# A nanobody against a bacterial HPr domain

The surface this nanobody covers on its target, a bacterial HPr domain-containing protein, is mostly helical. Small nonpolar side chains lie among amides and charged groups, so a binder meets both greasy patches and hydrogen-bond partners.

Target sequence: MQQVFVKFDDVDQVRNFVNVVNTVEANFELGSGRRIVDPKSILGVFALDLARPQRLVCDSDDSSMLEKISPFLVREKVG

Starting nanobody: EVQLVESGGGVVQPGGSLRLSCVASRILTDSDLMAWYRQTPGNQRDWLATIISPRNIGYADSVKGRFTVSRDNAKNTVYLQMNSLRPEDTALYYCRDLLRDYWGQGTLVTVSS

Backbone model:
């Protein structure tokens, strides 16, 4: 179980993120509280407030997930 | 189908700098997720950095601030600029296409006085 924070500056970054997540054989949750979506669905991701960093949870401990998504990561302390 | 060729490895003194290149046999775009790894004998390959665009780059903590990744899509090339090199940076350095899971054959970097 891994947890990280991601942020997207534009639509192209969202599209690229969704494509990357779809290459990872694991279950994901993106968001928190009442808004948790499947990041393998681009429509799901656009339902979130993308102006803010979003919490990504992965049920795998495989380091390959972090290697693939690292370009989208933000620092742990988000305001 | 994608071939990746690393170059630029060599012998350098501690504190020195080296720039590695990775040339792809296909046109690279901002949809291609490219990465650098390194490996020492008897160990697994260590992830160093991943790049998708000039504005989206991630680094491993061990190299952050010393290594810089860039890409030139016109030349189908990804670069790894390594500064402030240390003996522990001695390794075989690999380029990888993360989405297609292709690896280059590696280029050797030796940091020794």
């Amino acid at each position: 179980m891994q947890q990280v924070f991601v942020k997207f500056d534009d639509v192209d970054q969202v599209r690229n993120f969704v494509n990357v997540v779809n290459t990872v054989e694991a279950n994901f949750e993106l968001g928190s509280g009442r808004r948790i979506v499947d990041p393998k669905s681009i429509l799901g991701v656009f339902a979130l407030d993308l102006a803010r960093p979003q919490r990504l949870v992965c049920d795998s401990d495989d380091s390959s997930m972090l290697e693939k998504i690292s370009p989208f990561l933000v620092r742990e302390k988000v305001g | 189908e994608v071939q990746l060729v690393e170059s630029g490895g060599g012998v350098v003194q501690p504190g020195g700098s080296l720039r590695l290149s990775c040339v792809a046999s296909r046109i690279l775009t901002d949809s291609d997720l490219m990465a650098w790894y390194r490996q020492t004998p008897g160990n697994q390959r260590d992830w160093l950095a991943t790049i998708i665009s000039p504005r989206n780059i991630g680094y491993a903590d061990s190299v952050k601030g010393r290594f810089t990744v860039s890409r030139d899509n016109a030349k189908n090339t990804v670069y790894l600029q390594m500064n402030s090199l240390r003996p522990e940076d001695t390794a075989l350095y690999y380029c990888r296409d993360l989405l297609r899971d292709y690896w280059g054959q590696g280029t050797l970097v030796t940091v020794s006085s």

All structures and binding effects described here come from computational prediction, not from experiment. Residues are numbered sequentially along each chain, without an antibody numbering scheme.

Initially, binder CDR1 reaches target N16, V20 and K68, while CDR2 meets target Q13, N16, E67 and P71. CDR3 touches target T23, E67 and K68, and binder framework residues Y37 and W47 also rest against E67. Each variant is made from, and compared with, the working design, meaning the best sequence so far.

## CDR3 and the surface around target P71

The swap L99→I leaves predicted binding about the same. Binder L99 rests against target T23, whereas isoleucine only grazes V20 and T23. An equally large nonpolar side chain seems acceptable here, but the working design keeps leucine.

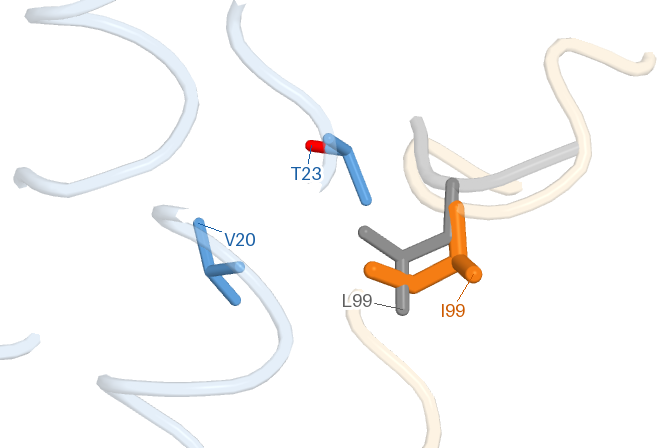
L99→I beside target V20 and T23, with the old side chain gray, the new one orange and target residues blue. In every panel, a dashed line is a polar contact in that particular model; a bond that most other predictions lack is treated as absent in the text.

T50→F/N56→L/R96→N is a far poorer predicted binder. In the working design, T50 hydrogen-bonds to the backbone of target E67, N56 bonds to target Q13 and the P71 backbone, and R96 forms a salt bridge with E67. The variant has no reliable placement, plausibly because the swaps remove the hydroxyl, amide and charge behind those interactions.

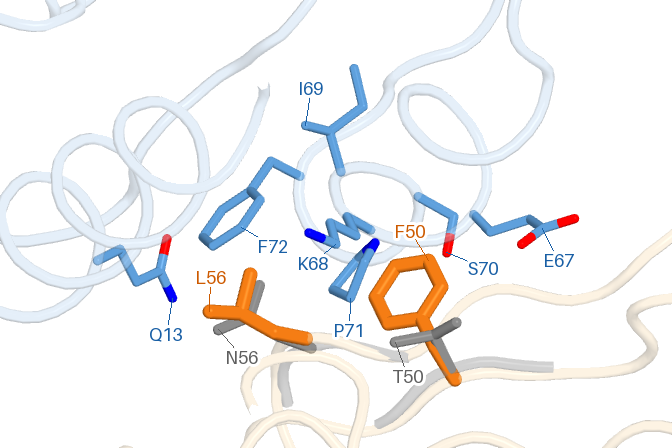
T50→F/N56→L overlaid on the earlier pose, near target Q13, E67 and P71.

The calculation strongly disfavors T50→N/G58→E/L99→M. Binder T50 and G58 both lie by target P71, and L99 meets T23. Larger side chains may crowd the proline, but the new contacts are too uncertain to tell.

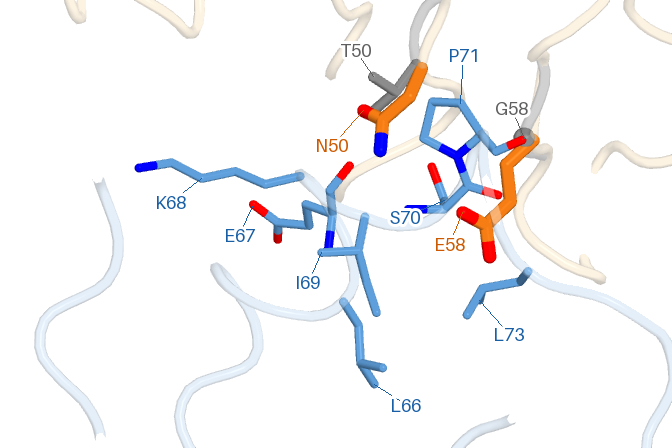
T50→N/G58→E overlaid on the earlier pose, near target E67, S70 and P71.

## CDR1 and CDR2 near target Q13 and N16

With D30→N/R55→L/N56→H, the modelled interaction gets much stronger. Binder H56 gives up asparagine's hydrogen bonds to target Q13 and P71, stays against Q13 and bonds to target D9, whose carboxylate is a natural partner for a ring NH. Binder N30 preserves the backbone bond to target N16, and neighboring S31 gains its own bond to N16. Position 55 makes no lasting contact before or after. The new bonds may explain the gain, although no swap can be credited alone. This variant becomes the working design.

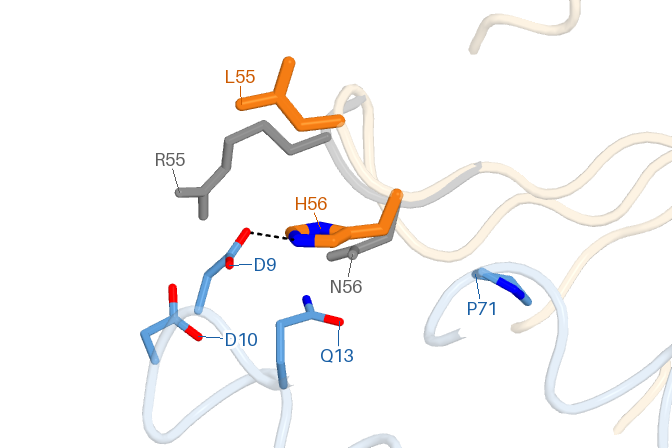
N56→H/R55→L with target D9, D10, Q13 and P71.

H56→N/L98→Q/L99→I is expected to hurt greatly. It removes the histidine that reaches target D9, puts a polar amide where binder L98 lies against target K68, and reshapes residue 99, which now touches target V20 as well as T23. No dependable pose emerges, and the effects cannot be separated.

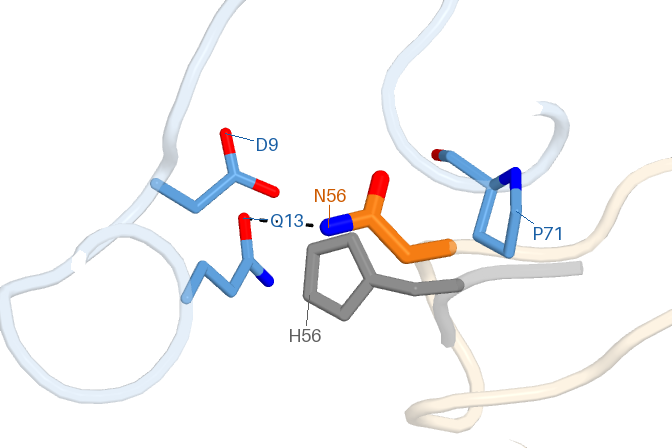
H56→N with target D9, Q13 and P71.

## Packing positions in CDR2 and CDR3

L99→T makes the modelled interaction much weaker. Threonine, shorter and more polar than leucine, does not hold the contacts with target V20 and T23, and binder S31 also loses its bond to target N16. Given the earlier tolerance of isoleucine, position 99 appears to need nonpolar bulk.

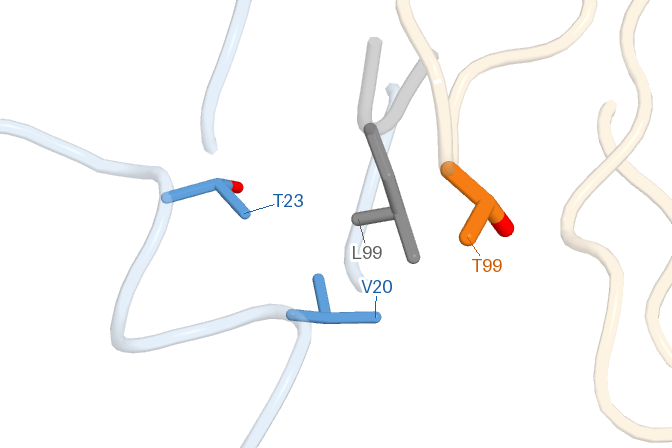
L99→T with target V20 and T23.

S53→L yields a far poorer predicted binder. Binder S53 only brushes target Q13, yet with leucine the nanobody cannot be placed reliably. That light contact does not explain the loss; perhaps the loop needs a small or polar residue here.

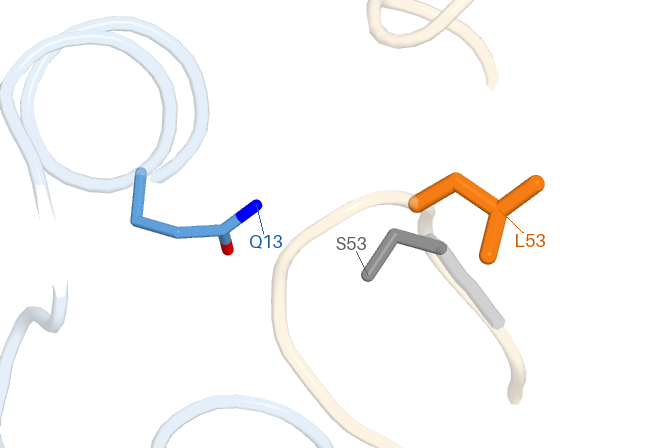
S53→L overlaid on the earlier pose, beside target Q13.

I52→P/L98→A/L99→W is heavily disfavored by the calculation. Binder I52 normally sits against target N16 and P71, L98 against K68, and L99 against V20 and T23. Proline may distort CDR2, alanine may leave a gap and tryptophan may not fit, but there is no trustworthy pose to check.

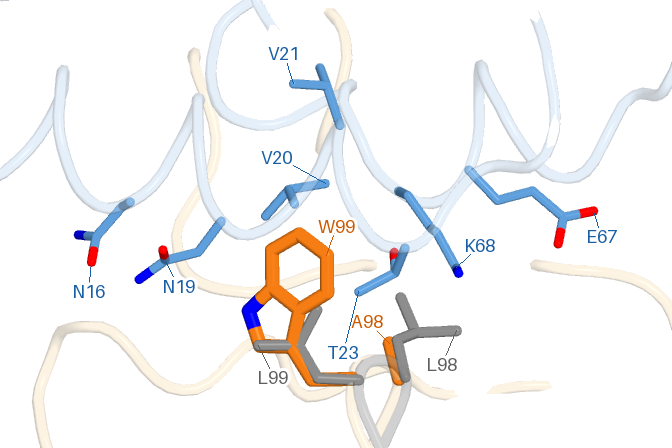
L98→A/L99→W overlaid on the earlier pose, near target V20, T23 and K68.

L98→M gives a better predicted binder. Where leucine lies against target K68, methionine covers both E67 and K68, probably because its flexible, unbranched chain can follow the hydrocarbon stems of these charged residues. Binder L99 loses its packing with target T23, apparently an affordable cost. M98 joins the working design.

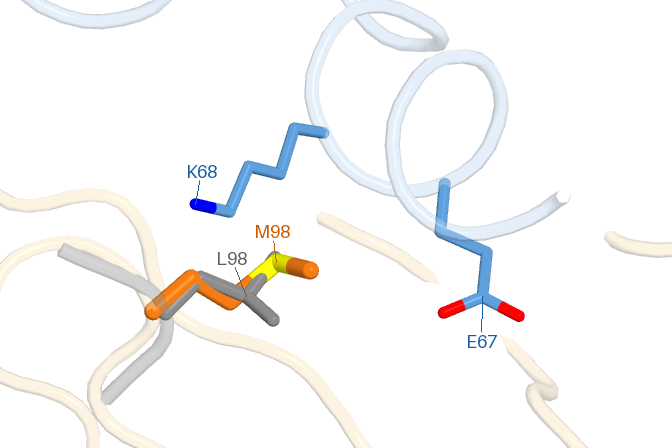
L98→M with target E67 and K68.

## The binder loops from target N16 to P71

After N30→H/S31→G/M98→E, the modelled interaction is far weaker. Binder N30 and S31 both bond to target N16, and glycine lacks serine's hydroxyl. Glutamate at 98 could pair with target K68 but could also be repelled by E67. With the pose unresolved, these remain possibilities.

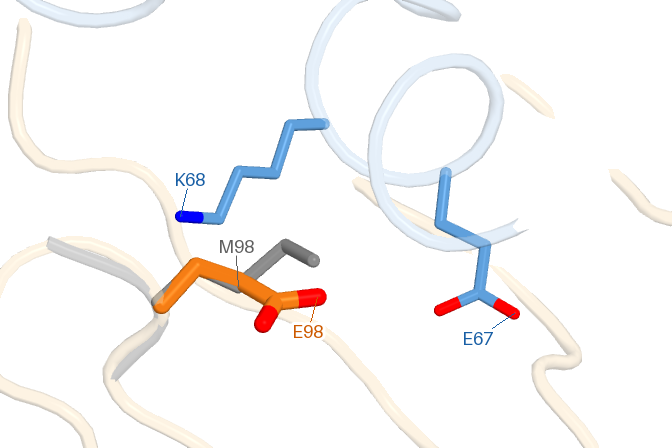
M98→E overlaid on the earlier pose, beside target E67 and K68.

N30→S/G58→Q/R96→K is expected to hurt severely. Binder N30 meets target N16 through a backbone bond, which serine could in principle keep, and R96 by now only grazes target E67. Suspicion falls on the added bulk at 58, close to target S70 and P71, though the variant has no settled pose and does not isolate that swap.

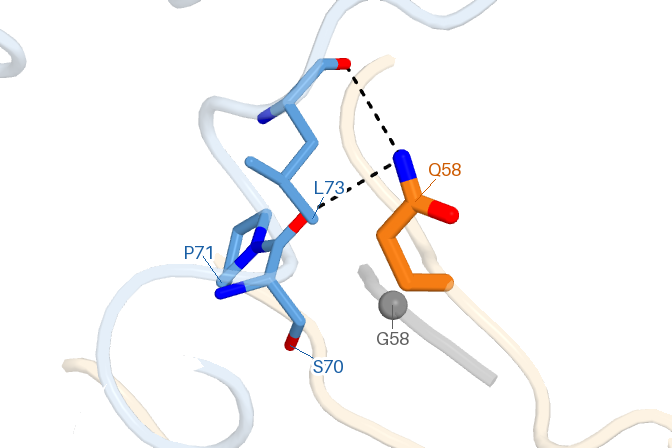
G58→Q with target S70, P71 and L73.

S31→L/S53→L/I57→V is a much poorer predicted binder. It removes the serine that bonds to target N16 and trims a residue lightly touching target S70 and P71. It also repeats S53→L, which alone unsettled an earlier design and may suffice to explain the uncertain placement.

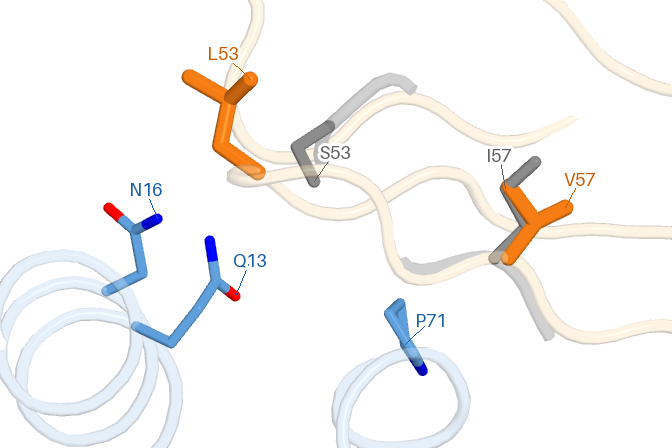
S53→L/I57→V overlaid on the earlier pose, near target Q13, N16 and P71.

The calculation sharply disfavors I51→W. Binder I51 hardly meets target P71, so lost contact says little about why no clear pose remains. This position usually faces into a nanobody's fold, where a large indole could disturb the support for CDR2.

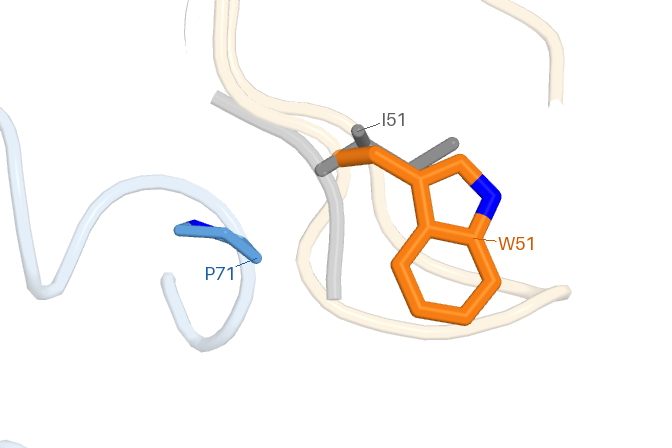
I51→W overlaid on the earlier pose, beside target P71.

## Around target E67, K68 and V20

R96→L/M98→A/L99→H greatly weakens the modelled interaction. Together the swaps remove a positive charge near target E67, shorten the side chain covering E67 and K68, and offer a polar ring to target V20. The variant has no dependable pose, consistent with CDR3 losing its fit.

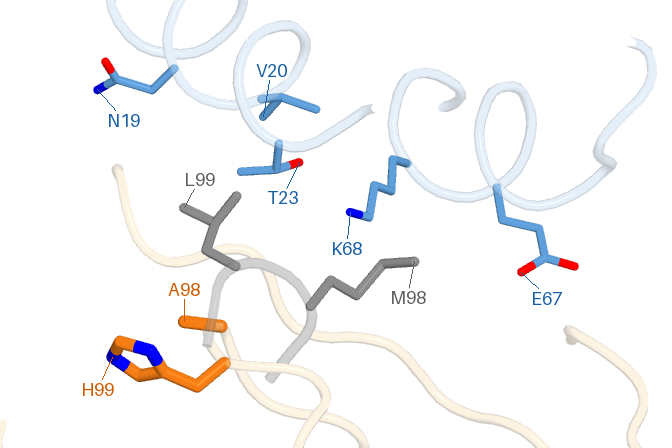
M98→A/L99→H overlaid on the earlier pose, near target V20, E67 and K68.

On its own, T50→I produces a far poorer predicted binder. Binder T50 both bonds to the backbone of target E67 and nestles against P71. Isoleucine keeps the branching but replaces the hydroxyl with an ethyl group, and the placement becomes unreliable. Threonine's small size and hydrogen bond may both matter, which also fits the variants carrying phenylalanine or asparagine here.

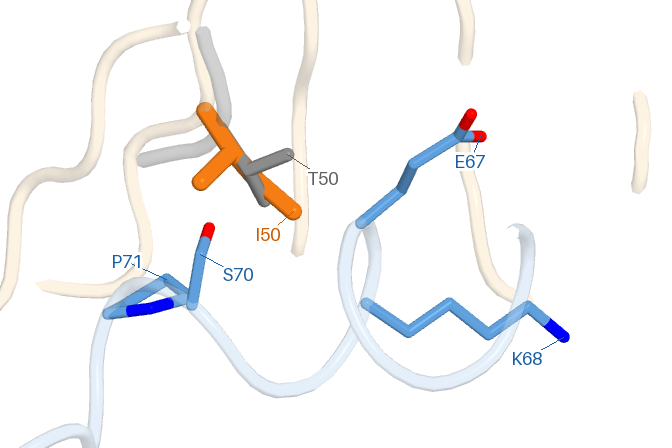
T50→I overlaid on the earlier pose, near target E67, K68, S70 and P71.

T50→L/G58→F/M98→W is strongly disfavored by the calculation. These positions leave the surface around target E67 and P71 as the nanobody adopts a different pose. Binder L50 now meets target V11 and F46, and binder F58 meets target F46 and L50. Binder W98 lies against target V11, R15, I42 and F46, with hydrogen bonds to D12 and R15. Plausible new contacts need not add up to a better design.

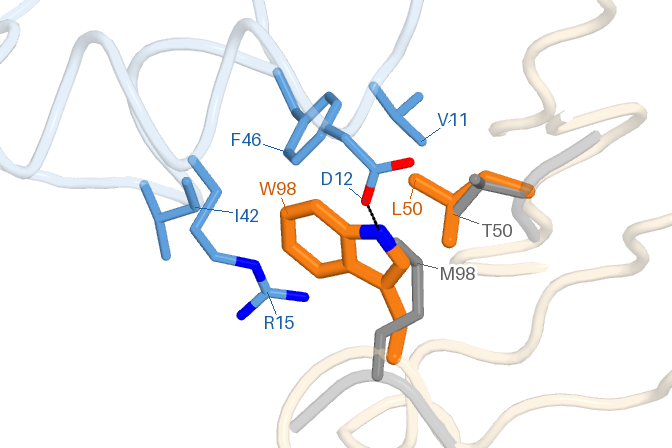
T50→L/M98→W with the old binder overlaid on the new pose, near target V11, D12, R15, I42 and F46.

S31→D/G58→D/L99→S is expected to hurt a great deal. Carboxylates replace the binder serine bonded to target N16 and the glycine beside target S70 and P71, while the leucine covering V20 shrinks. No firm pose results; burying charge and losing nonpolar packing could each contribute.

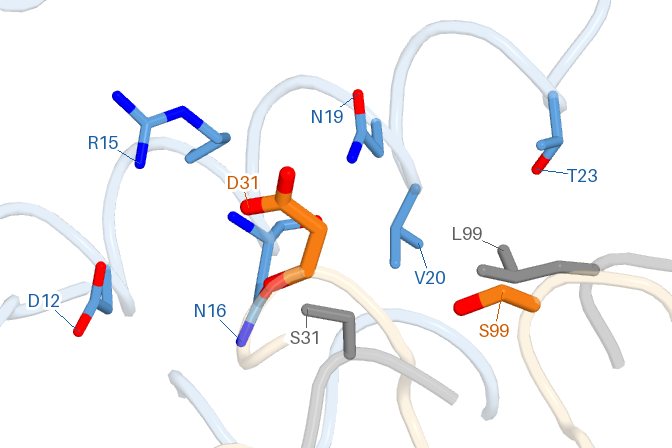
S31→D/L99→S with target R15, N16, V20 and T23.

With L33→I/G58→H/L99→V, the modelled interaction gets much weaker. Binder L33 and L99 share target V20, and L33 also touches K68. Branching nearer the backbone may shorten their reach, while histidine may crowd target P71, but the pose is too uncertain to distinguish these causes.

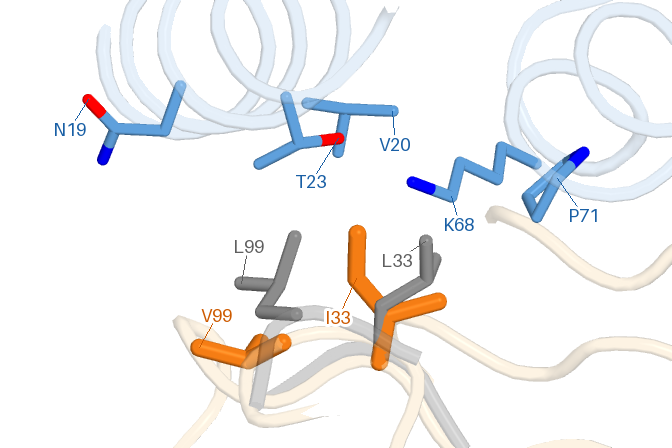
L33→I/L99→V overlaid on the earlier pose, near target V20, T23 and K68.

## The whole interface

The best design carries D30→N/R55→L/N56→H/L98→M and is a far better predicted binder than the starting nanobody.

Final sequence: EVQLVESGGGVVQPGGSLRLSCVASRILTNSDLMAWYRQTPGNQRDWLATIISPLHIGYADSVKGRFTVSRDNAKNTVYLQMNSLRPEDTALYYCRDMLRDYWGQGTLVTVSS

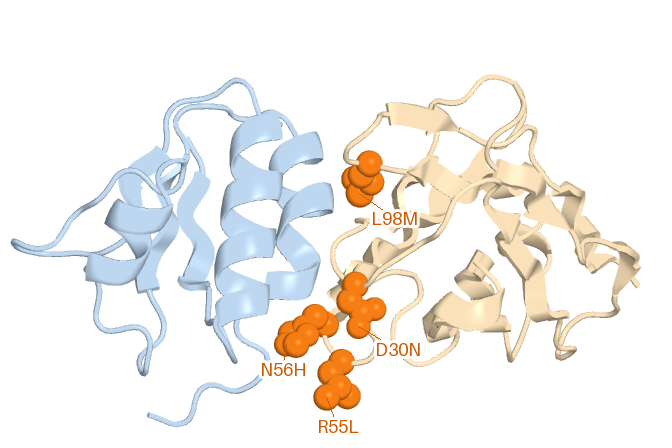
The final complex, with the target pale blue, the binder pale orange and side chains that differ from the start as orange spheres.

The predictions favor a binder that surrounds target E67, K68 and P71 with closely fitted side chains. Binder T50 supplies a small hydrogen-bond donor, M98 a flexible nonpolar chain, and Y37 and W47 aromatic surfaces, while I52 covers target N16, P71 and F72. Target V20 is served by leucine-sized nonpolar residues at binder positions 33 and 99.

Polar contacts complete the modelled site. Binder H56 bonds to target D9, N30 and S31 bond to target N16, and L55 makes a backbone bond to target R75. The swaps at 30, 55 and 56 are supported only as a group.

Single swaps argue against isoleucine at binder position 50, tryptophan at 51, leucine at 53 and threonine at 99. Every variant replacing binder G58 is also disfavored, although always alongside other swaps. Overall, the calculation favors keeping the small CDR2 residues small, preserving the hydrogen bonds, and keeping positions 98 and 99 nonpolar and of medium size.